The target is HSM_0997, a small UPF0434 family protein from Histophilus somni. The site considered here consists mostly of loops, with a few strand and helix residues.

Target sequence: MNGRLLEIVACPICQGRLKYDSENEQLICHFDHIAYPIKQGIPILLSDQAIGLSTSLTNPEQQNQ

Starting antibody Fv: VH: QITLKESGPTLVKPTQTLTLTCTFSGFSLSTIGMDFSWIRQPPGKALEWLALIQSDDDTYNNPSLKSRLTVTKDTSKNQVVLTMTNMDPVDTATYYCARLALSGIAGYWGQGTLVTVSS VL: DIQMTQSPSSLSTSVGDRVTITCRASQGISDNLAWYQQKPGKAPKLLIYEADYLRSGVASRFSGSGSGTDFTFTISSLQPEDVATYFCQQGYNLPFTFGQGTKLEIK

The two are predicted to dock like this:
Amino acid sequence: MNGRLLEIVACPICQGRLKYDSENEQLICHFDHIAYPIKQGIPILLSDQAIGLSTSLTNPEQQNQ
Amino acid sequence: QITLKESGPTLVKPTQTLTLTCTFSGFSLSTIGMDFSWIRQPPGKALEWLALIQSDDDTYNNPSLKSRLTVTKDTSKNQVVLTMTNMDPVDTATYYCARLALSGIAGYWGQGTLVTVSS
Amino acid sequence: DIQMTQSPSSLSTSVGDRVTITCRASQGISDNLAWYQQKPGKAPKLLIYEADYLRSGVASRFSGSGSGTDFTFTISSLQPEDVATYFCQQGYNLPFTFGQGTKLEIK
Repeated sequence: MNGRLLEIVACPICQGRLKYDSENEQLICHFDHIAYPIKQGIPILLSDQAIGLSTSLTNPEQQNQ
Repeated sequence: QITLKESGPTLVKPTQTLTLTCTFSGFSLSTIGMDFSWIRQPPGKALEWLALIQSDDDTYNNPSLKSRLTVTKDTSKNQVVLTMTNMDPVDTATYYCARLALSGIAGYWGQGTLVTVSS
Repeated sequence: DIQMTQSPSSLSTSVGDRVTITCRASQGISDNLAWYQQKPGKAPKLLIYEADYLRSGVASRFSGSGSGTDFTFTISSLQPEDVATYFCQQGYNLPFTFGQGTKLEIK
């Protein structure tokens, strides 16, 4: 992923910074907690093609019964 | 534009069950997972987190309220629903729904709805 | 439960002044700390998350710092529109908990 491209792209939802995930070839918005795929080197910055990420919990044993 | 709006009764009697609905827009649940929380604020007091529902429908309740809380989600209606049993005057508060950002932080809030519990 | 203690409970200062608010967690929460602004009759607005990461669209005069148990929120030059109550919140462990708030006024 080109580092200069990362400086100018923003989350289409919140306009926040995006982080490159080289392992999964995606851009992650930490604020919206979603990932945008990168296909053939091109970020797909469309909210309807984004992948939702779940909240990480430190103490999951407090689950509903 | 993500928006959330709480709806439901503004006045309930002690012992009654409260049902609040959060309607959201600006995201599609079928393509983007979303985690939601209910949070309340008694007049002049600190915010209190009530419950969390994750994108996979796992739920977690504040233990201080034990089994009084149930949270469900209806993706076809873009709704998250809170049910709270056995209401008491101390439960008078503004109730908010919120979409969570990373690590349990509430990034998007509804406007809130004041629920008064009184005879 | 993780208790969040804010200081001061209220603060009155002048436009242009530097404002500092602190938040202490009863146990370590790493950097999982948020700062919210709340105006009367409105929902809280998230300003800062991950202790020091400014939300997009929030004015650069707001900043945060800290990790572990001790956190600081700063307004570098107070503006009239910054009159509000400010809260910290930990998202490290359930139940998520908030500070009691700091009411900020302009004298």

Numbering is sequential along each chain and follows no antibody scheme. All structures and binding effects are computed rather than measured, and may be mistaken. Each candidate is made from the baseline, the best design so far.

The first candidate carries heavy-chain I32L, in CDR-H1. The starting antibody has no reliable placement on the target, so the isoleucine has no assignable contacts. Predicted binding moves in neither direction, and the baseline stays. With leucine, an equally hydrophobic isomer, the placement remains uncertain.

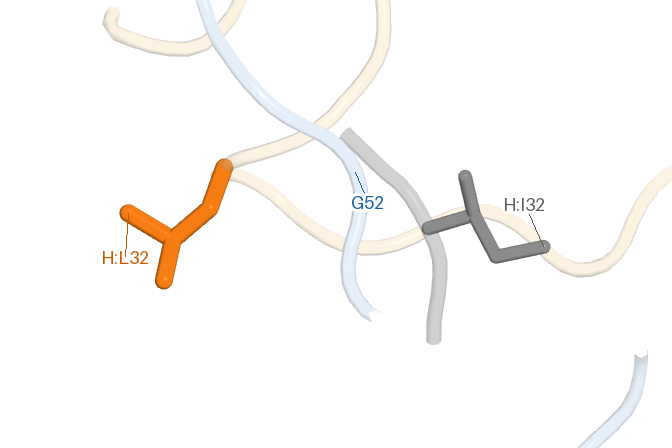
Heavy-chain I32L near target G52, with the old binder laid onto the new pose, the old side chain gray, the new one orange and the target blue. Here and below, any dashes link polar atoms that lie close in one sampled model; only those that persist from model to model count as bonds in the text.

Light-chain N93D puts a negative charge in CDR-L3, replacing an asparagine whose partners are likewise unknown. The variant shows no predicted gain or loss and is set aside. The complex is still too poorly defined to interpret.

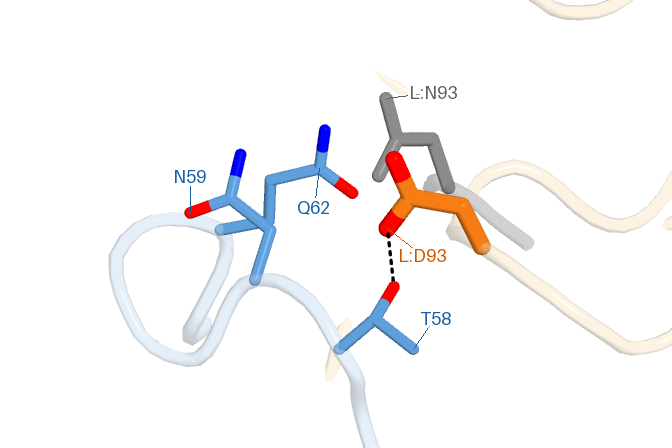
Light-chain N93D with target T58, N59 and Q62.

Heavy-chain L102S replaces a CDR-H3 leucine, also without defined contacts, with a small polar residue. The prediction places it slightly above the baseline, and it is carried forward. A defined pose now appears: the serine pairs backbone to backbone with target H30 and also hydrogen bonds to that histidine's side chain. It rests against target H33 and bonds to it through its own backbone. These polar contacts may help settle the loop.

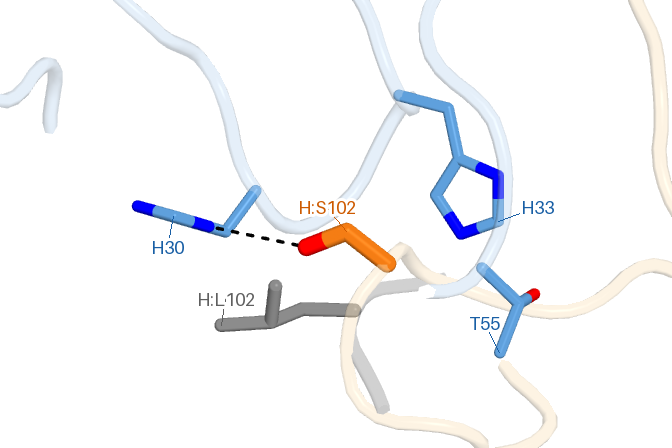
Heavy-chain L102S with target H30, H33 and T55.

Light-chain F96W enlarges a CDR-L3 ring that only grazes target T55 and L57. Predicted binding moves upward, and the mutation joins the baseline. Tryptophan packs against both residues, probably because its larger ring spans a gap that phenylalanine leaves. Elsewhere, heavy-chain D58 reaches target Q65, and heavy-chain S102 trades a hydrogen bond to target H30 for packing.

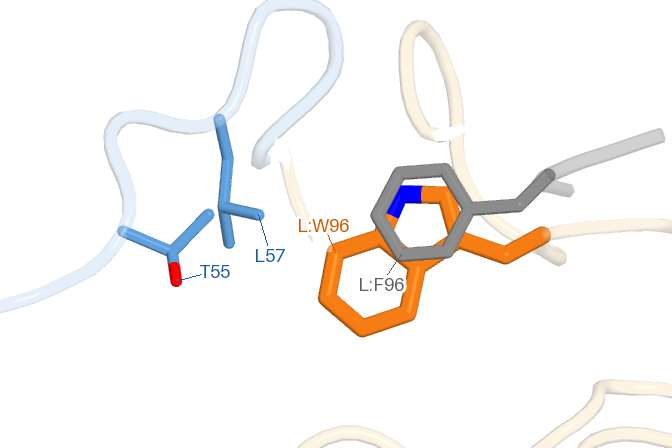
Light-chain F96W with target T55 and L57.

Heavy-chain Q54E alters a CDR-H2 glutamine that hydrogen bonds to the backbone of target T55. The variant is predicted to bind worse and is dropped. The antibody can no longer be placed reliably. Glutamate has nearly the same shape but is charged and cannot donate a hydrogen bond, which suggests that the neutral amide matters.

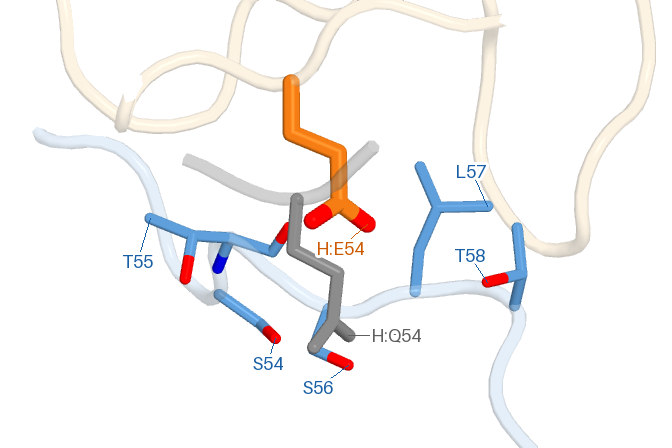
Heavy-chain Q54E with target S54 through T58.

Heavy-chain I32S changes an isoleucine that now lies against target I34. The calculation puts it below the baseline, so isoleucine stays. Serine merely brushes target G52, and although nearby heavy-chain residues gain contacts, heavy-chain S55 loses its bond to target S54. The position seems to favor hydrophobic bulk, consistent with the earlier neutral result for leucine.

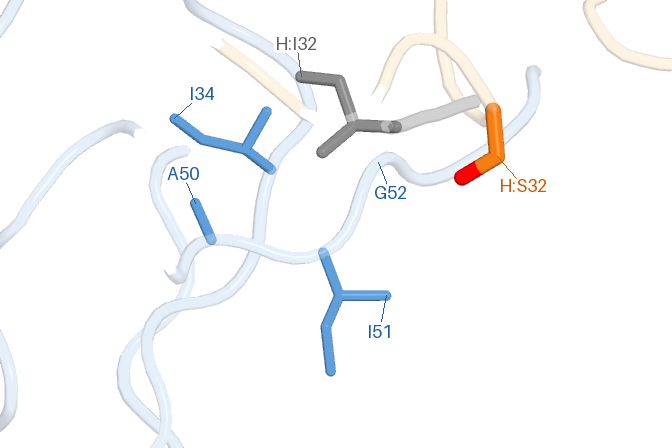
Heavy-chain I32S with target I34, A50, I51 and G52.

Light-chain W96Y exchanges the tryptophan resting on target T55 and L57 for another aromatic residue. The predicted direction is downward, and tryptophan is retained. Tyrosine hardly reaches target L57, the pose shifts, and heavy-chain D35 loses bonds to target S54 and the T55 backbone. Both single-ring residues fall short here, so ring size is the likely requirement.

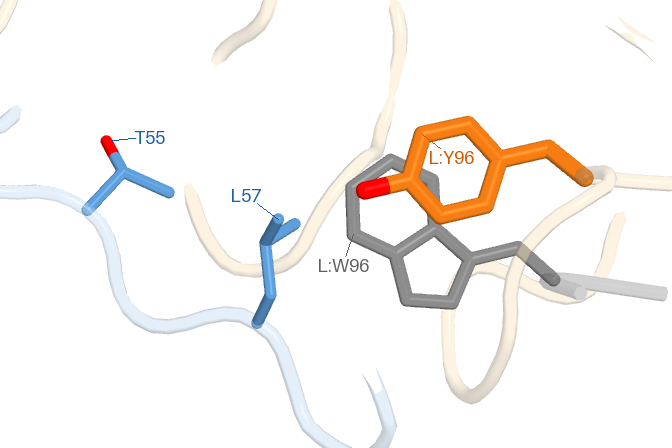
Light-chain W96Y with target T55 and L57.

Light-chain Y49M replaces a framework tyrosine that contacts target F31. This variant is a keeper, predicted to bind better, and becomes the baseline. Methionine lies against both target H30 and F31, and light-chain Y53 also closes on F31. A flexible hydrophobic chain plausibly fits these two rings better than a rigid tyrosine does. The gain comes even though heavy-chain Y108 leaves target F31 and heavy-chain D58 leaves target Q65.

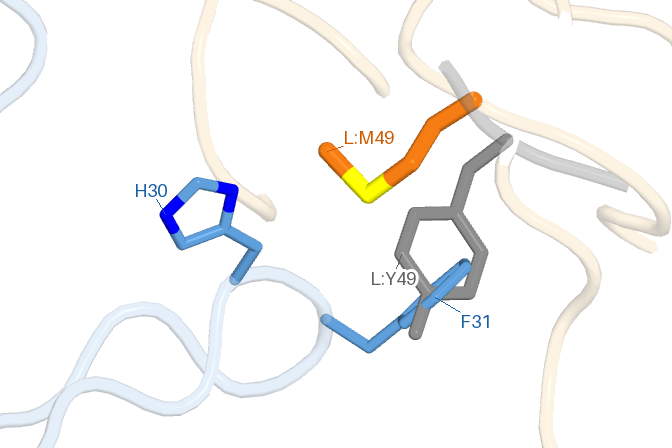
Light-chain Y49M with target H30 and F31.

Heavy-chain D35S shortens a CDR-H1 aspartate that hydrogen bonds to target S54 and T55, including the T55 backbone. It falls below the baseline in predicted binding and is discarded. Serine scarcely meets target T55, and a new salt bridge from heavy-chain R99 to target D32 does not compensate. The carboxylate probably holds several donors at once, as a short hydroxyl side chain cannot.

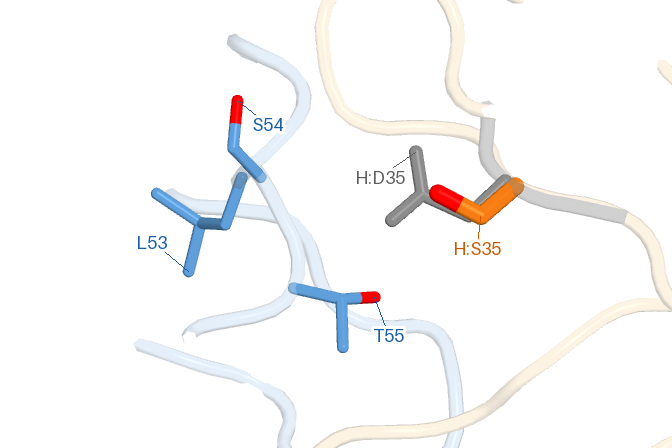
Heavy-chain D35S with target L53, S54 and T55.

Heavy-chain F27I changes a CDR-H1 phenylalanine in marginal contact with target I13. Predicted binding holds steady, as does the baseline. Isoleucine packs more fully on that residue, but light-chain hydrogen bonds to target R17 and T58 disappear, perhaps offsetting any benefit.

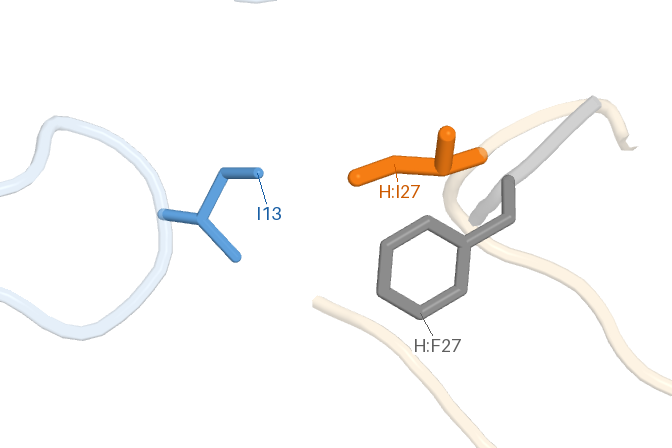
Heavy-chain F27I with target I13.

Heavy-chain Q54G removes the side chain that bonds to the target T55 backbone. The variant is expected to bind worse and is rejected. Glycine makes no lasting contact, while heavy-chain D35 loses target S54 and heavy-chain L52 loses target L57. Together with the glutamate result, this suggests that glutamine supplies both the reach and the chemistry to position this target segment.

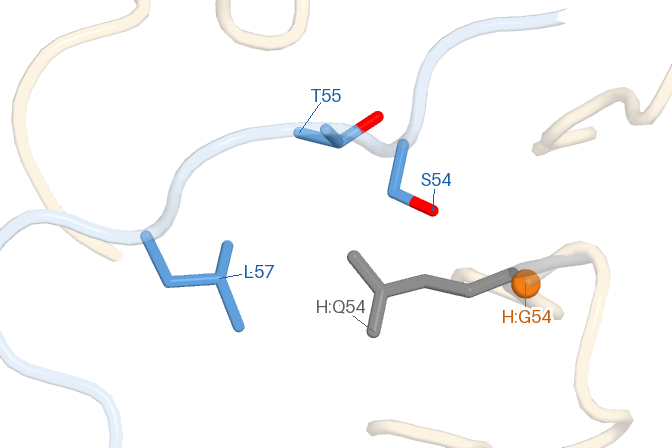
Heavy-chain Q54G with target S54, T55 and L57.

Light-chain L94Q replaces a CDR-L3 leucine that sits against target L57 and bonds through its backbone to target N59. The prediction puts it far below the baseline, and leucine stays. Glutamine keeps neither contact, forming a backbone hydrogen bond to target Q62 instead, and heavy-chain L52 also loses target L57. A polar amide probably disrupts the hydrophobic cluster that both chains build around that target leucine.

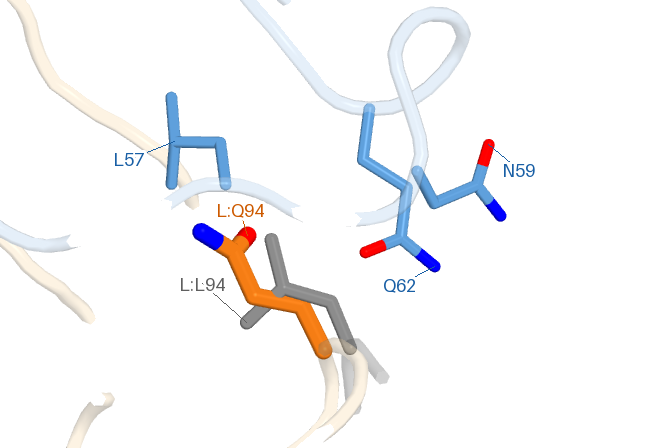
Light-chain L94Q with target L57, N59 and Q62.

Heavy-chain S102L restores the original leucine where serine touches target H30 and H33 and pairs with the H30 backbone. Predicted binding shows no clear movement, so serine remains. Leucine makes the same contacts, as is reasonable for an interaction that relies partly on backbone atoms. Serine's slight earlier advantage apparently depends on the surrounding design.

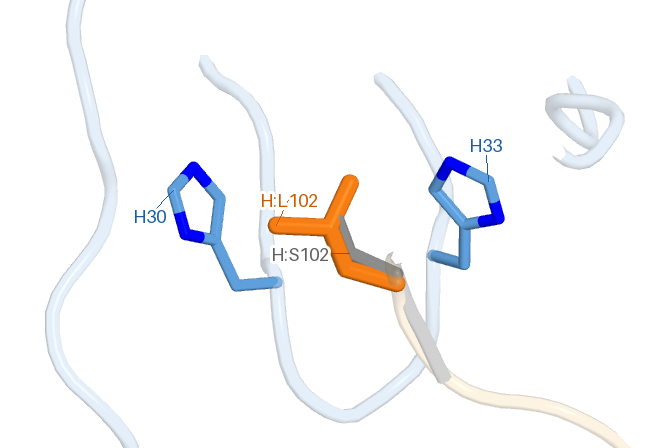
Heavy-chain S102L with target H30 and H33.

Heavy-chain S55H enlarges a CDR-H2 serine that hydrogen bonds to target S54. The variant brings neither gain nor loss in modelled binding and is not adopted. Histidine only skims that residue, while heavy-chain F27 and S28 gain contact with target S47. The lost bond may be dispensable, or these contacts may replace it.

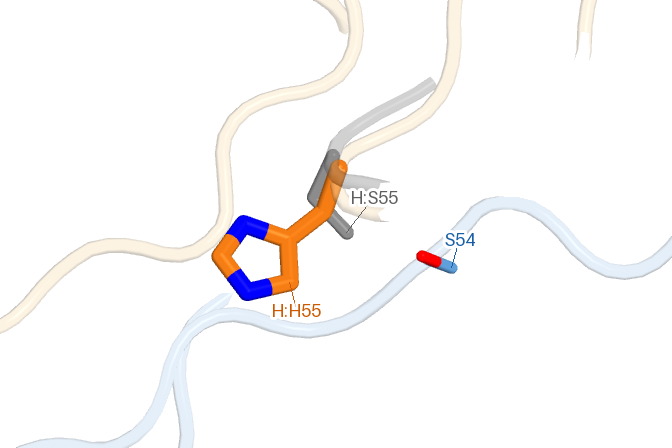
Heavy-chain S55H with target S54.

Heavy-chain T59L changes a CDR-H2 threonine paired backbone to backbone with target N64. The calculation places it level with the baseline, which is unchanged. Leucine has no persistent partner, and heavy-chain Y60 and N61 lose contacts with target P60, Q63 and N64. This far end of the target therefore seems to contribute little.

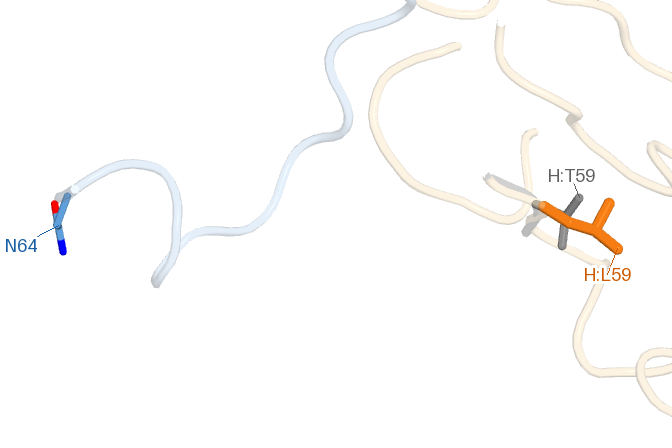
Heavy-chain T59L with target N64.

Light-chain E50N shortens and neutralizes a CDR-L2 glutamate that touches and hydrogen bonds to target H30. Predicted binding is about the same, and glutamate is kept. Asparagine makes no stable contact, but heavy-chain Y60 and K66 gain bonds to target Q63 and N64. The contacts do not reveal whether the lost bond is unimportant or compensated.

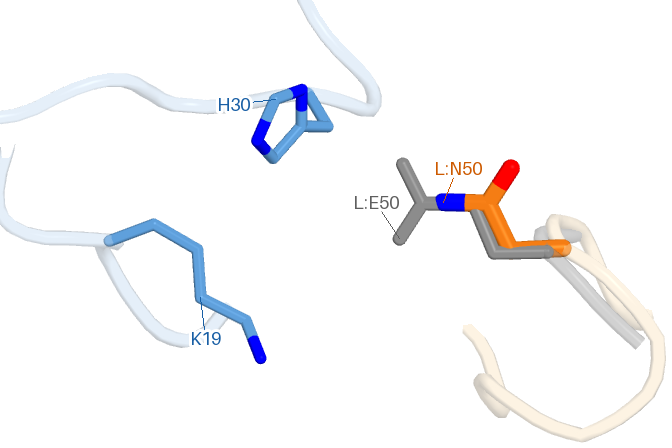
Light-chain E50N with target K19 and H30.

The best design combines heavy-chain L102S with light-chain Y49M/F96W. It is predicted to bind far better than the starting antibody, with moderate confidence in the modelled interface.

Final sequence: VH: QITLKESGPTLVKPTQTLTLTCTFSGFSLSTIGMDFSWIRQPPGKALEWLALIQSDDDTYNNPSLKSRLTVTKDTSKNQVVLTMTNMDPVDTATYYCARLASSGIAGYWGQGTLVTVSS VL: DIQMTQSPSSLSTSVGDRVTITCRASQGISDNLAWYQQKPGKAPKLLIMEADYLRSGVASRFSGSGSGTDFTFTISSLQPEDVATYFCQQGYNLPWTFGQGTKLEIK

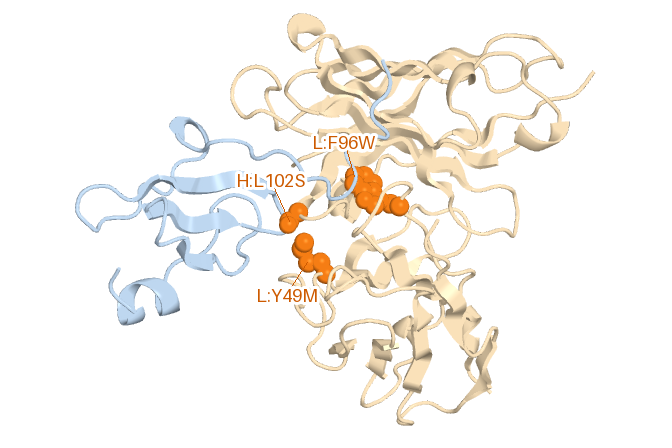
The whole final complex, with the target pale blue, the binder pale orange and the side chains that differ from the start as orange spheres.

The predictions favor a binder that grips two patches. At target S54, T55 and L57, they favor a carboxylate at heavy-chain 35 and a neutral amide at heavy-chain 54 for hydrogen bonding, with leucine at light-chain 94 and tryptophan at light-chain 96 for packing. At target H30, F31 and H33, they favor a flexible hydrophobic residue at light-chain 49 and a backbone contact from heavy-chain 102, where either serine or leucine serves once the other mutations are present. Heavy-chain 32 appears to need hydrophobic bulk.

The changes to avoid, by these predictions, are a polar replacement at light-chain 94 above all, a smaller ring at light-chain 96, serine at heavy-chain 32 or 35, and an acidic or absent side chain at heavy-chain 54. Heavy-chain 27, 55 and 59 and light-chain 50 tolerate the mutations tried without predicted benefit, so a contact seen in a model is not necessarily one the interface depends on.